Mutating a minibinder against an L,D-TPase domain protein

Our target was an L,D-TPase catalytic domain-containing protein from Gammaproteobacteria.

Target sequence: MKHKLIVVPFCLSAVACAPTDPSTMVVDDAGYTHYTMHYTMDNKGSSYFPEKRPATGRKVFIFDPKATAWAAYDAQGNRVKTGSASGGKDFCEDVGRPCRTVTGTFRVYSKKGEECTSSIYPIETNGGAKMPYCMHFNGGYSIHGAYEVPNYNASHGCVRVLPSAAKWLNENFVDVGTTVIVKPYN

Starting minibinder: MNEEFSDLIIEYVEKYGEFTEEQLEKLHGFFFEIEERNEDYEDYDEEDFEEDLEELREFLDELFK

Folding the sequences together gives this model.
Amino acid sequence: MKHKLIVVPFCLSAVACAPTDPSTMVVDDAGYTHYTMHYTMDNKGSSYFPEKRPATGRKVFIFDPKATAWAAYDAQGNRVKTGSASGGKDFCEDVGRPCRTVTGTFRVYSKKGEECTSSIYPIETNGGAKMPYCMHFNGGYSIHGAYEVPNYNASHGCVRVLPSAAKWLNENFVDVGTTVIVKPYN
Amino acid sequence: MNEEFSDLIIEYVEKYGEFTEEQLEKLHGFFFEIEERNEDYEDYDEEDFEEDLEELREFLDELFK
């Protein structure tokens, strides 16, 4: 009898998912940086956000406008994922007012899928701007997917994240009741 | 505007279910008006916050009527 009983350590593929290097930035003709829609995720902020926070018993999403990045923490305070984000800019010239994302602590109270649209922007059409996978946390402000997630704060106050990150957050992480922390700009 | 506003909204979602699209549009309009009203209000204090929170409660009661 040929013996093939070689004890194979069959769960030993130590090929972790390769370090994600999702640099997908494209500089447009005006010099602004954009992420392409070809990449489904990045890991911006993975060296910035701590790997552990105090457990709160709730899942937590943190946006830090100083880092233009977000982090997701589970209910035990373990960091699950990070990524690029773009929040509200200092002043919105089209509406003539400051538009920084309001800082503080909130909870997600509503989610919608890929079809989510703004009821306010663009102003000239009284809404209709696409906000895929929107997760509302403060009045009409949400975390949502966006084509344009530059390395600076560029929105009217919503938190833009990359499209695949928005899908993952909406479908796999964020529930109604998830804590949202928007950190101070300075 | 902070966690207390979100908590109140969640209280209603837990009691009455998810917002319809029409209800959500009305809610966002309510917050837009509050934000515009308070934009130039330099002496905003705790009493003003409590009044806005109570106004939200009344709005939500009507929204789910």
């Amino acid at each position: 009898m040929k013996h093939k009983l070689i004890v194979v350590p069959f769960c030993l593929s130590a090929v972790a998912c390769a370090p994600t290097d999702p640099s997908t930035m494209v500089v447009d003709d005006a010099g602004y940086t954009h992420y392409t829609m070809h990449y489904t995720m990045d890991n911006k902020g993975s060296s910035y956000f701590p790997e552990k926070r105090p457990a709160t018993g709730r899942k937590v999403f943190i946006f830090d406008p100083k880092a233009t990045a977000w982090a997701a923490y589970d209910a035990q305070g373990n960091r699950v994922k990070t990524g690029s984000a773009s929040g509200g800019k200092d002043f919105c010239e089209d509406v003539g007012r400051p538009c920084r994302t309001v800082t503080g602590t909130f909870r997600v109270y509503s989610k919608k899928g890929e079809e989510c649209t703004s009821s306010i922007y663009p102003i000239e059409t009284n809404g209709g701007a696409k906000m895929p996978y929107c997760m509302h946390f403060n009045g009409g402000y949400s975390i949502h997917g966006a084509y344009e997630v530059p390395n600076y704060n560029a929105s009217h106050g919503c938190v833009r994240v990359l499209p695949s990150a928005a899908k993952w957050l909406n479908e796999n992480f964020v529930d109604v009741g998830t804590t949202v922390i928007v950190k101070p700009y300075n | 505007m902070n966690e207390e506003f979100s908590d109140l909204i969640i209280e209603y979602v837990e009691k009455y279910g998810e917002f319809t699209e029409e209800q959500l549009e009305k809610l966002h309009g309510f917050f837009f008006e509050i934000e515009e009203r308070n934009e130039d209000y330099e002496d905003y204090d705790e009493e003003d916050f409590e009044e806005d929170l109570e106004e939200l409660r009344e709005f939500l009661d009507e929204l789910f009527k």

Every structure and binding effect here was computed, not measured.

1. We began with E3→S/I9→E, in the binder's first helix. E3 made a salt bridge with target R58 and a backbone hydrogen bond with T105, while I9 rested against target Y109. Predicted binding after these mutations: sharply reduced from the starting design, our baseline. No reliable pose emerged. Putting a charge against an aromatic ring may have been costly, but the two effects could not be separated.

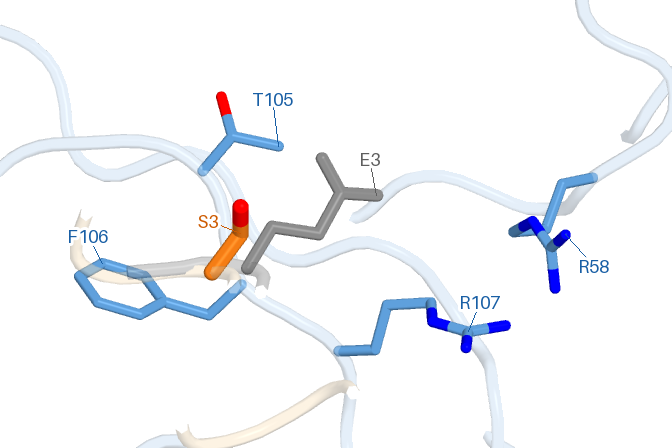
E3→S near target R58 and T105, with the old side chain gray, the new one orange and target residues blue. Each close-up shows one of several predicted models, with close polar atoms joined by dashes; the discussion ignores those that don't recur across predictions.

2. E35→L, in the second helix, replaced a glutamate that touched and hydrogen-bonded to target Y141. The change seemed to hurt predicted binding. The variant could not be placed with confidence, but leucine's side chain cannot hydrogen-bond, so that polar contact probably mattered.

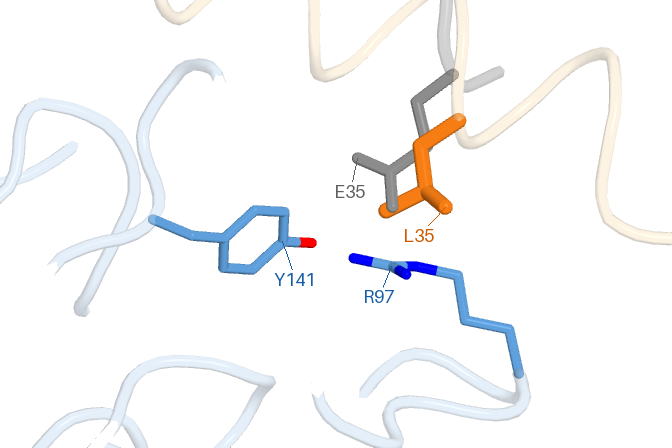
E35→L beside target R97 and Y141.

3. I10→D altered a first-helix residue nestled among target R107, Y109 and V176. Relative to the baseline, modelled binding deteriorated greatly, leaving no dependable pose. Despite the nearby arginine, this patch apparently needed a nonpolar partner, since burying a carboxylate strips away its water.

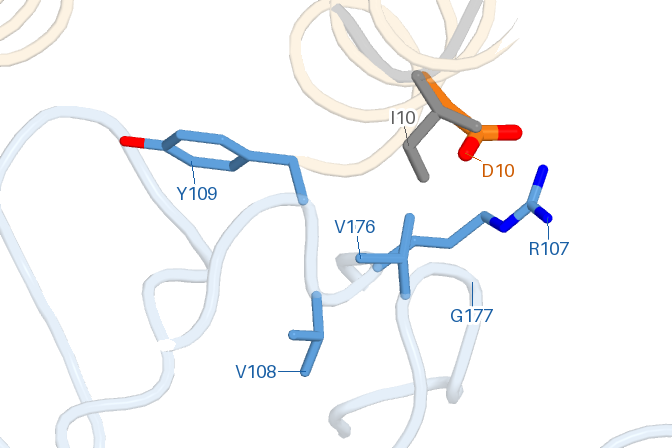
I10→D, overlaid on the earlier design's pose, among target R107, Y109 and V176.

4. E3→A trimmed the side chain that paired with target R58 and leaned on T105. Introduced into this binder, it was about neutral for predicted binding. The salt bridge went, but the backbone hydrogen bond to T105 survived, suggesting that the charge was dispensable.

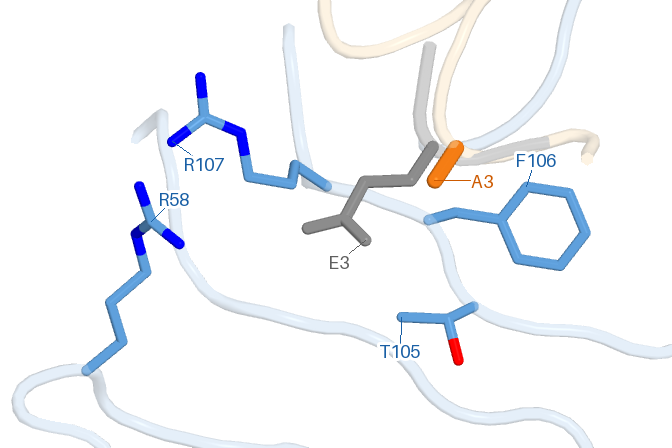
E3→A near target R58 and T105.

5. E3→I put a branched hydrocarbon in place of that same partner of target R58 and T105. The binder bearing it was expected to stick about as well as the baseline. I3 kept the backbone bond and lay against target T105, F106 and R107, apparently for little net gain. Like every neutral variant, it was set aside.

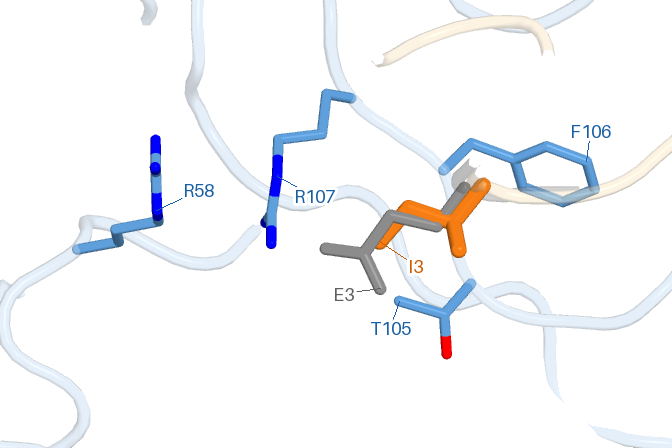
E3→I alongside target T105, F106 and R107.

6. N2→A/I10→E changed a loop residue that grazed target T105 and F106, and the isoleucine contacting R107, Y109 and V176. Computed binding after this pair: greatly reduced. There was no trustworthy pose. The resemblance to I10→D pointed to the new acid, though N2→A was never tested alone.

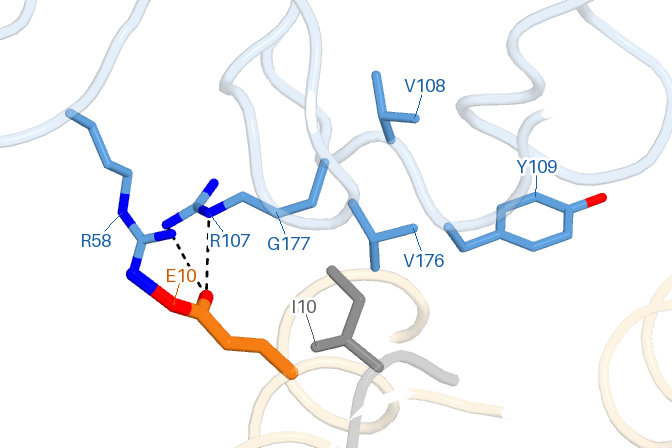
I10→E among target R107, Y109 and V176.

7. I10→V/E25→H shortened that same isoleucine and replaced a second-helix glutamate lying against target S119. The change seemed to help predicted binding greatly, and this variant became the baseline. V10 retained target R107, Y109 and V176 and added G177, binder V13 now met target V176, and H25 only brushed S119. A smaller nonpolar residue may have let the first helix settle closer, although neither mutation could be credited separately.

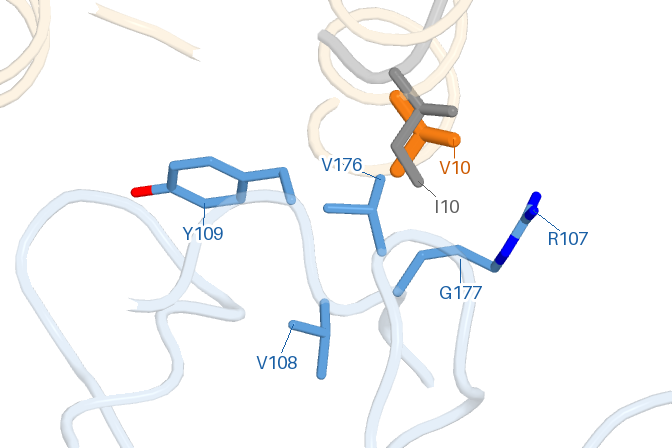
I10→V with target R107, Y109, V176 and G177.

8. D7→R/F31→N replaced the first helix's salt bridge partner for target R107 and a second-helix ring resting on target G139. Relative to the new baseline, predicted binding persisted roughly unchanged. R7 lay against R107 despite their like charges, and N31 still covered G139. Binder H28 gained packing with target Y109 but lost a hydrogen bond to S119. Neither the bridge nor the ring appeared essential.

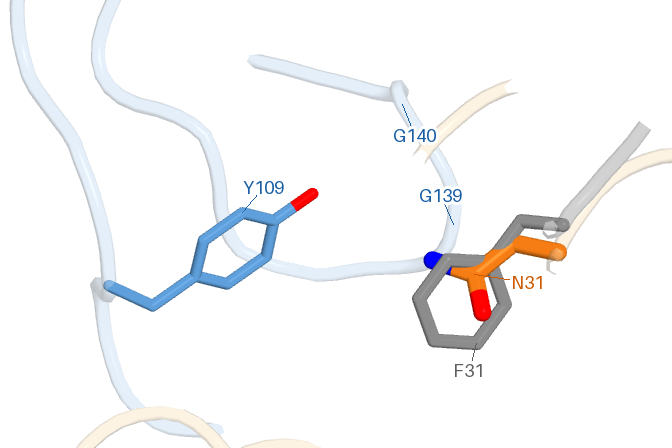
F31→N near target Y109, G139 and G140.

9. S6→T added a methyl group to a first-helix serine that touched target F106 and R107 and hydrogen-bonded to the latter's backbone. In this binder, it was an essentially neutral change for modelled binding. T6 preserved that bond, so either hydroxyl probably served.

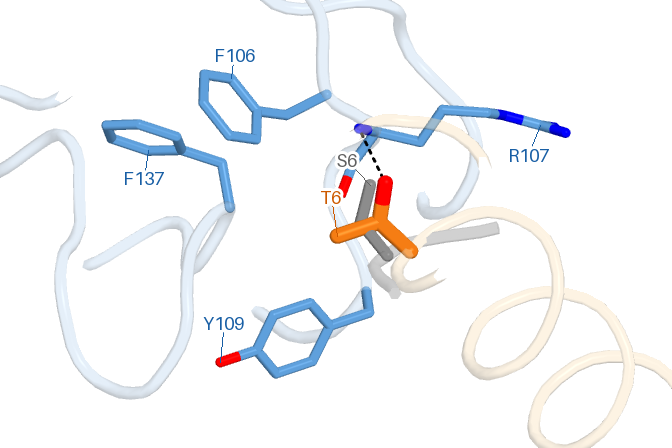
S6→T beside target F106 and R107.

10. H25→N/L27→Y changed two second-helix residues, one skimming target S119 and the other pressed against Y109. This variant was predicted to hold on about as well as the baseline. N25 stayed marginal, while Y27 kept Y109 and reached target G139. Binder F31 gained target N138, but binder E21 lost its salt bridge to K112, so gains and losses may have cancelled.

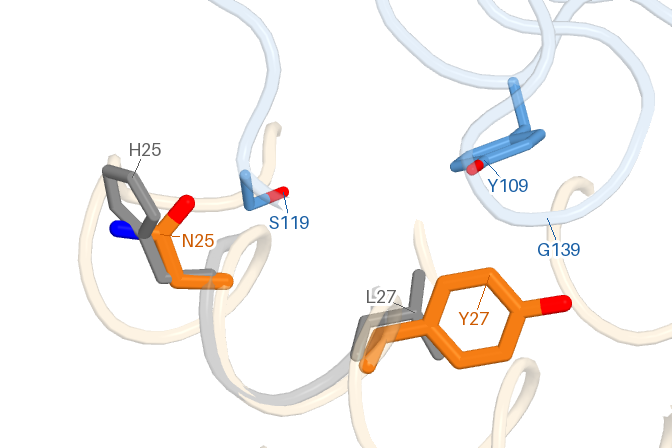
H25→N/L27→Y with target Y109, S119 and G139.

11. L24→I moved the branch point of a second-helix side chain leaning on target K112. Predicted binding afterward: about unchanged. I24 made only glancing contact with target Y109, S110 and S119, suggesting that the packing against K112 had contributed little.

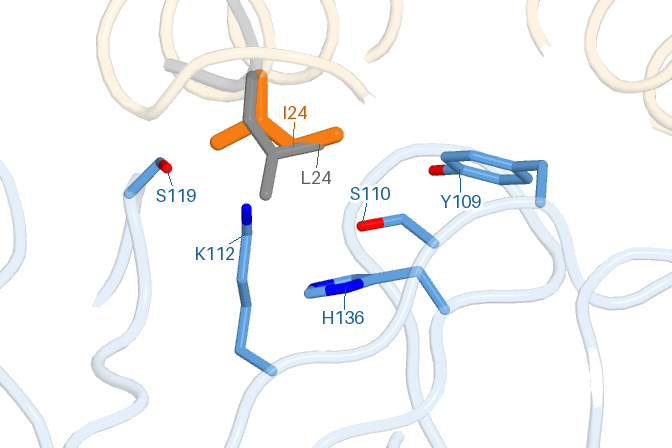
L24→I near target Y109, S110, K112 and S119.

12. V10→W/E21→Q enlarged the valine seated among target R107, Y109, V176 and G177, and neutralized the second-helix partner of target K112. The change seemed to hurt badly in the prediction. W10 lost Y109, Q21 scarcely reached K112, and binder D7 lost its salt bridge to target R107. Bulky tryptophan probably displaced the first helix. It was the likelier cause, since variant 10 had tolerated losing the K112 bridge.

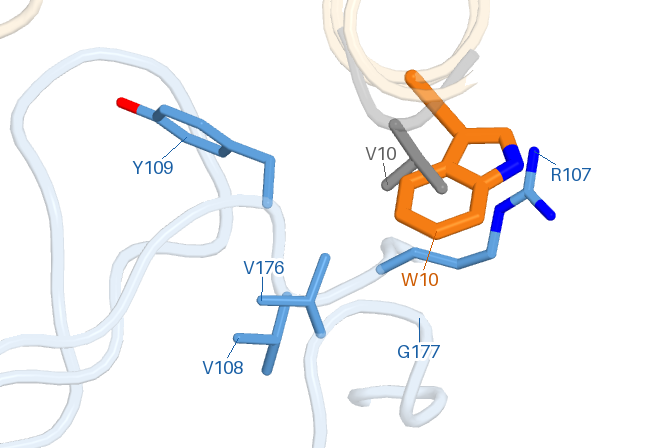
V10→W among target R107, Y109, V176 and G177.

13. E39→Q removed a second-helix charge that paired with target R97 in the baseline. Computed binding remained much the same. Q39 hardly met R97, and the lost bridge was plausibly worth little because water competes well for such charges.

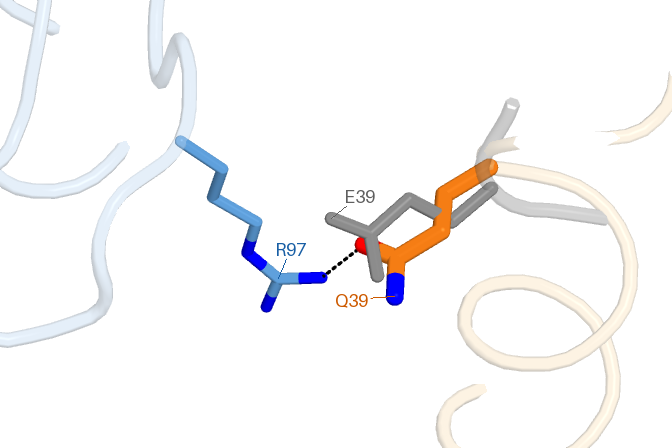
E39→Q beside target R97.

14. H28→S shrank a second-helix residue that hydrogen-bonded to target Y109 and S119 and contacted H136 and G140. Introduced here, it was roughly neutral for predicted binding. S28 made only faint contacts, and binder E21 lost its bridge. However, binder M1, S6 and L24 picked up target N138, Y109 and H136, respectively, which may have compensated.

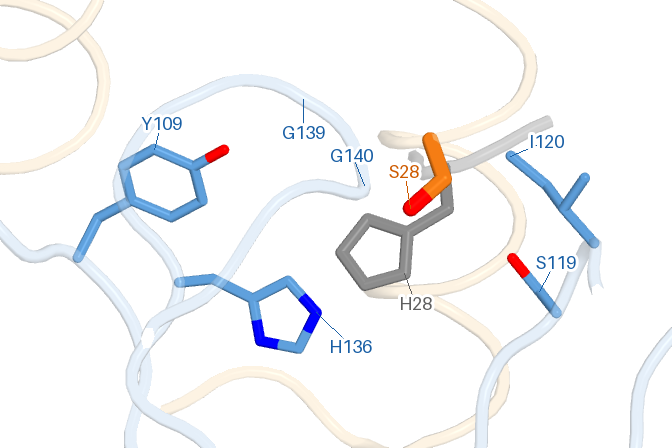
H28→S with target Y109, S119, H136 and G140.

15. I9→Y/E35→H replaced the isoleucine against target Y109 and a glutamate that by now only grazed target Y141. The binder bearing both was predicted to stick far worse than the baseline. Y9 kept Y109 and added target G139, H35 lightly touched target V102 and Y141, and binder H28 and F31 gained packing. These contacts did not explain the drop, and either mutation could have caused it.

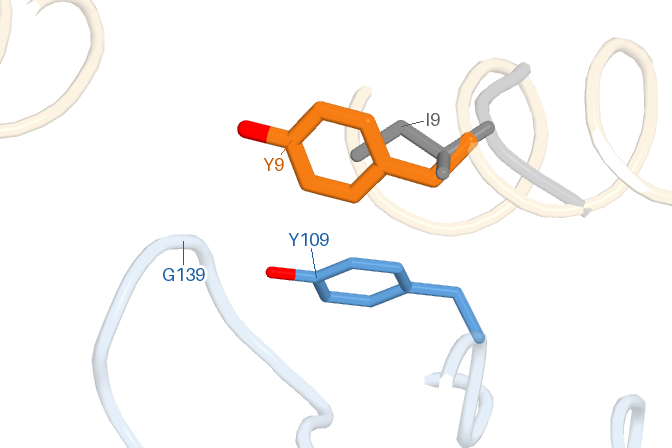
I9→Y beside target Y109 and G139.

16. I9→M exchanged that same first-helix neighbor of target Y109 for an unbranched side chain. Relative to the baseline, predicted binding improved, and the mutation was kept. M9 still lay against Y109. Binder E35 regained its hydrogen bond to target Y141, while binder E21 lost its bridge to K112 and H28 its bond to S119. Flexible methionine may have fitted the ring more comfortably.

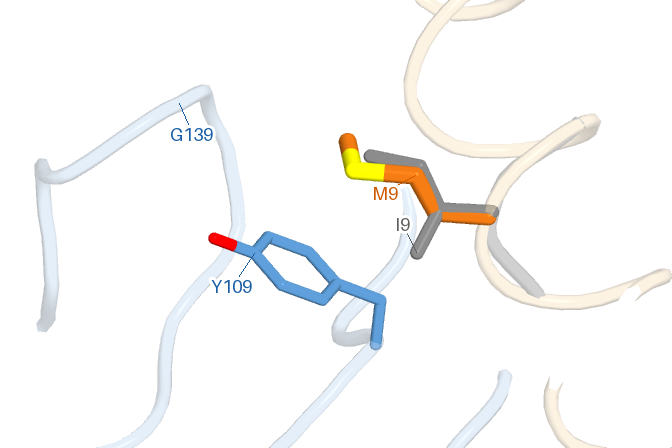
I9→M beside target Y109 and G139.

The best design overall therefore carried I9→M/I10→V/E25→H. Its interface was modelled with confidence, and its predicted binding was far better than at the start.

Final sequence: MNEEFSDLMVEYVEKYGEFTEEQLHKLHGFFFEIEERNEDYEDYDEEDFEEDLEELREFLDELFK

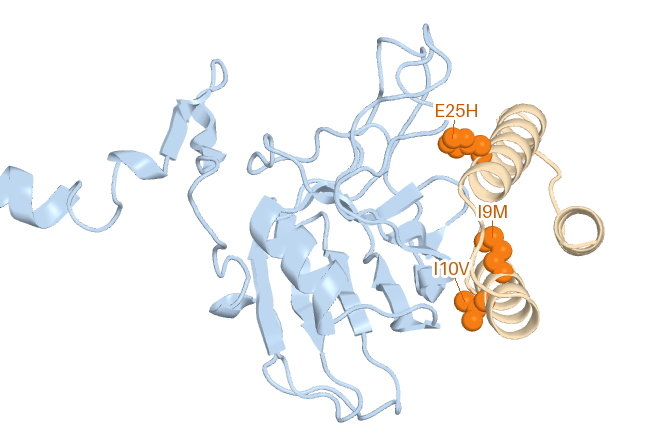
The final complex, with the target pale blue, the binder pale orange and side chains that differ from the start as orange spheres.

So what did this target want? The predictions favored nonpolar side chains on the first helix, facing target R107, Y109 and V176. Binder position 10 did best with compact valine, introduced together with H25, and position 9 with flexible methionine. Binder V13, F19 and L27 completed that patch. On the second helix, the predictions favored glutamate over leucine at position 35, probably for its hydrogen bond to target Y141.

They tolerated the substitutions tried at binder positions 6, 7, 24, 27, 28, 31 and 39, along with alanine or isoleucine at 3, and no single salt bridge looked indispensable. Most clearly, they argued against an acid at position 10. With less certainty, because these came in pairs, they also disfavored tryptophan at 10, glutamate or tyrosine at 9, and histidine at 35.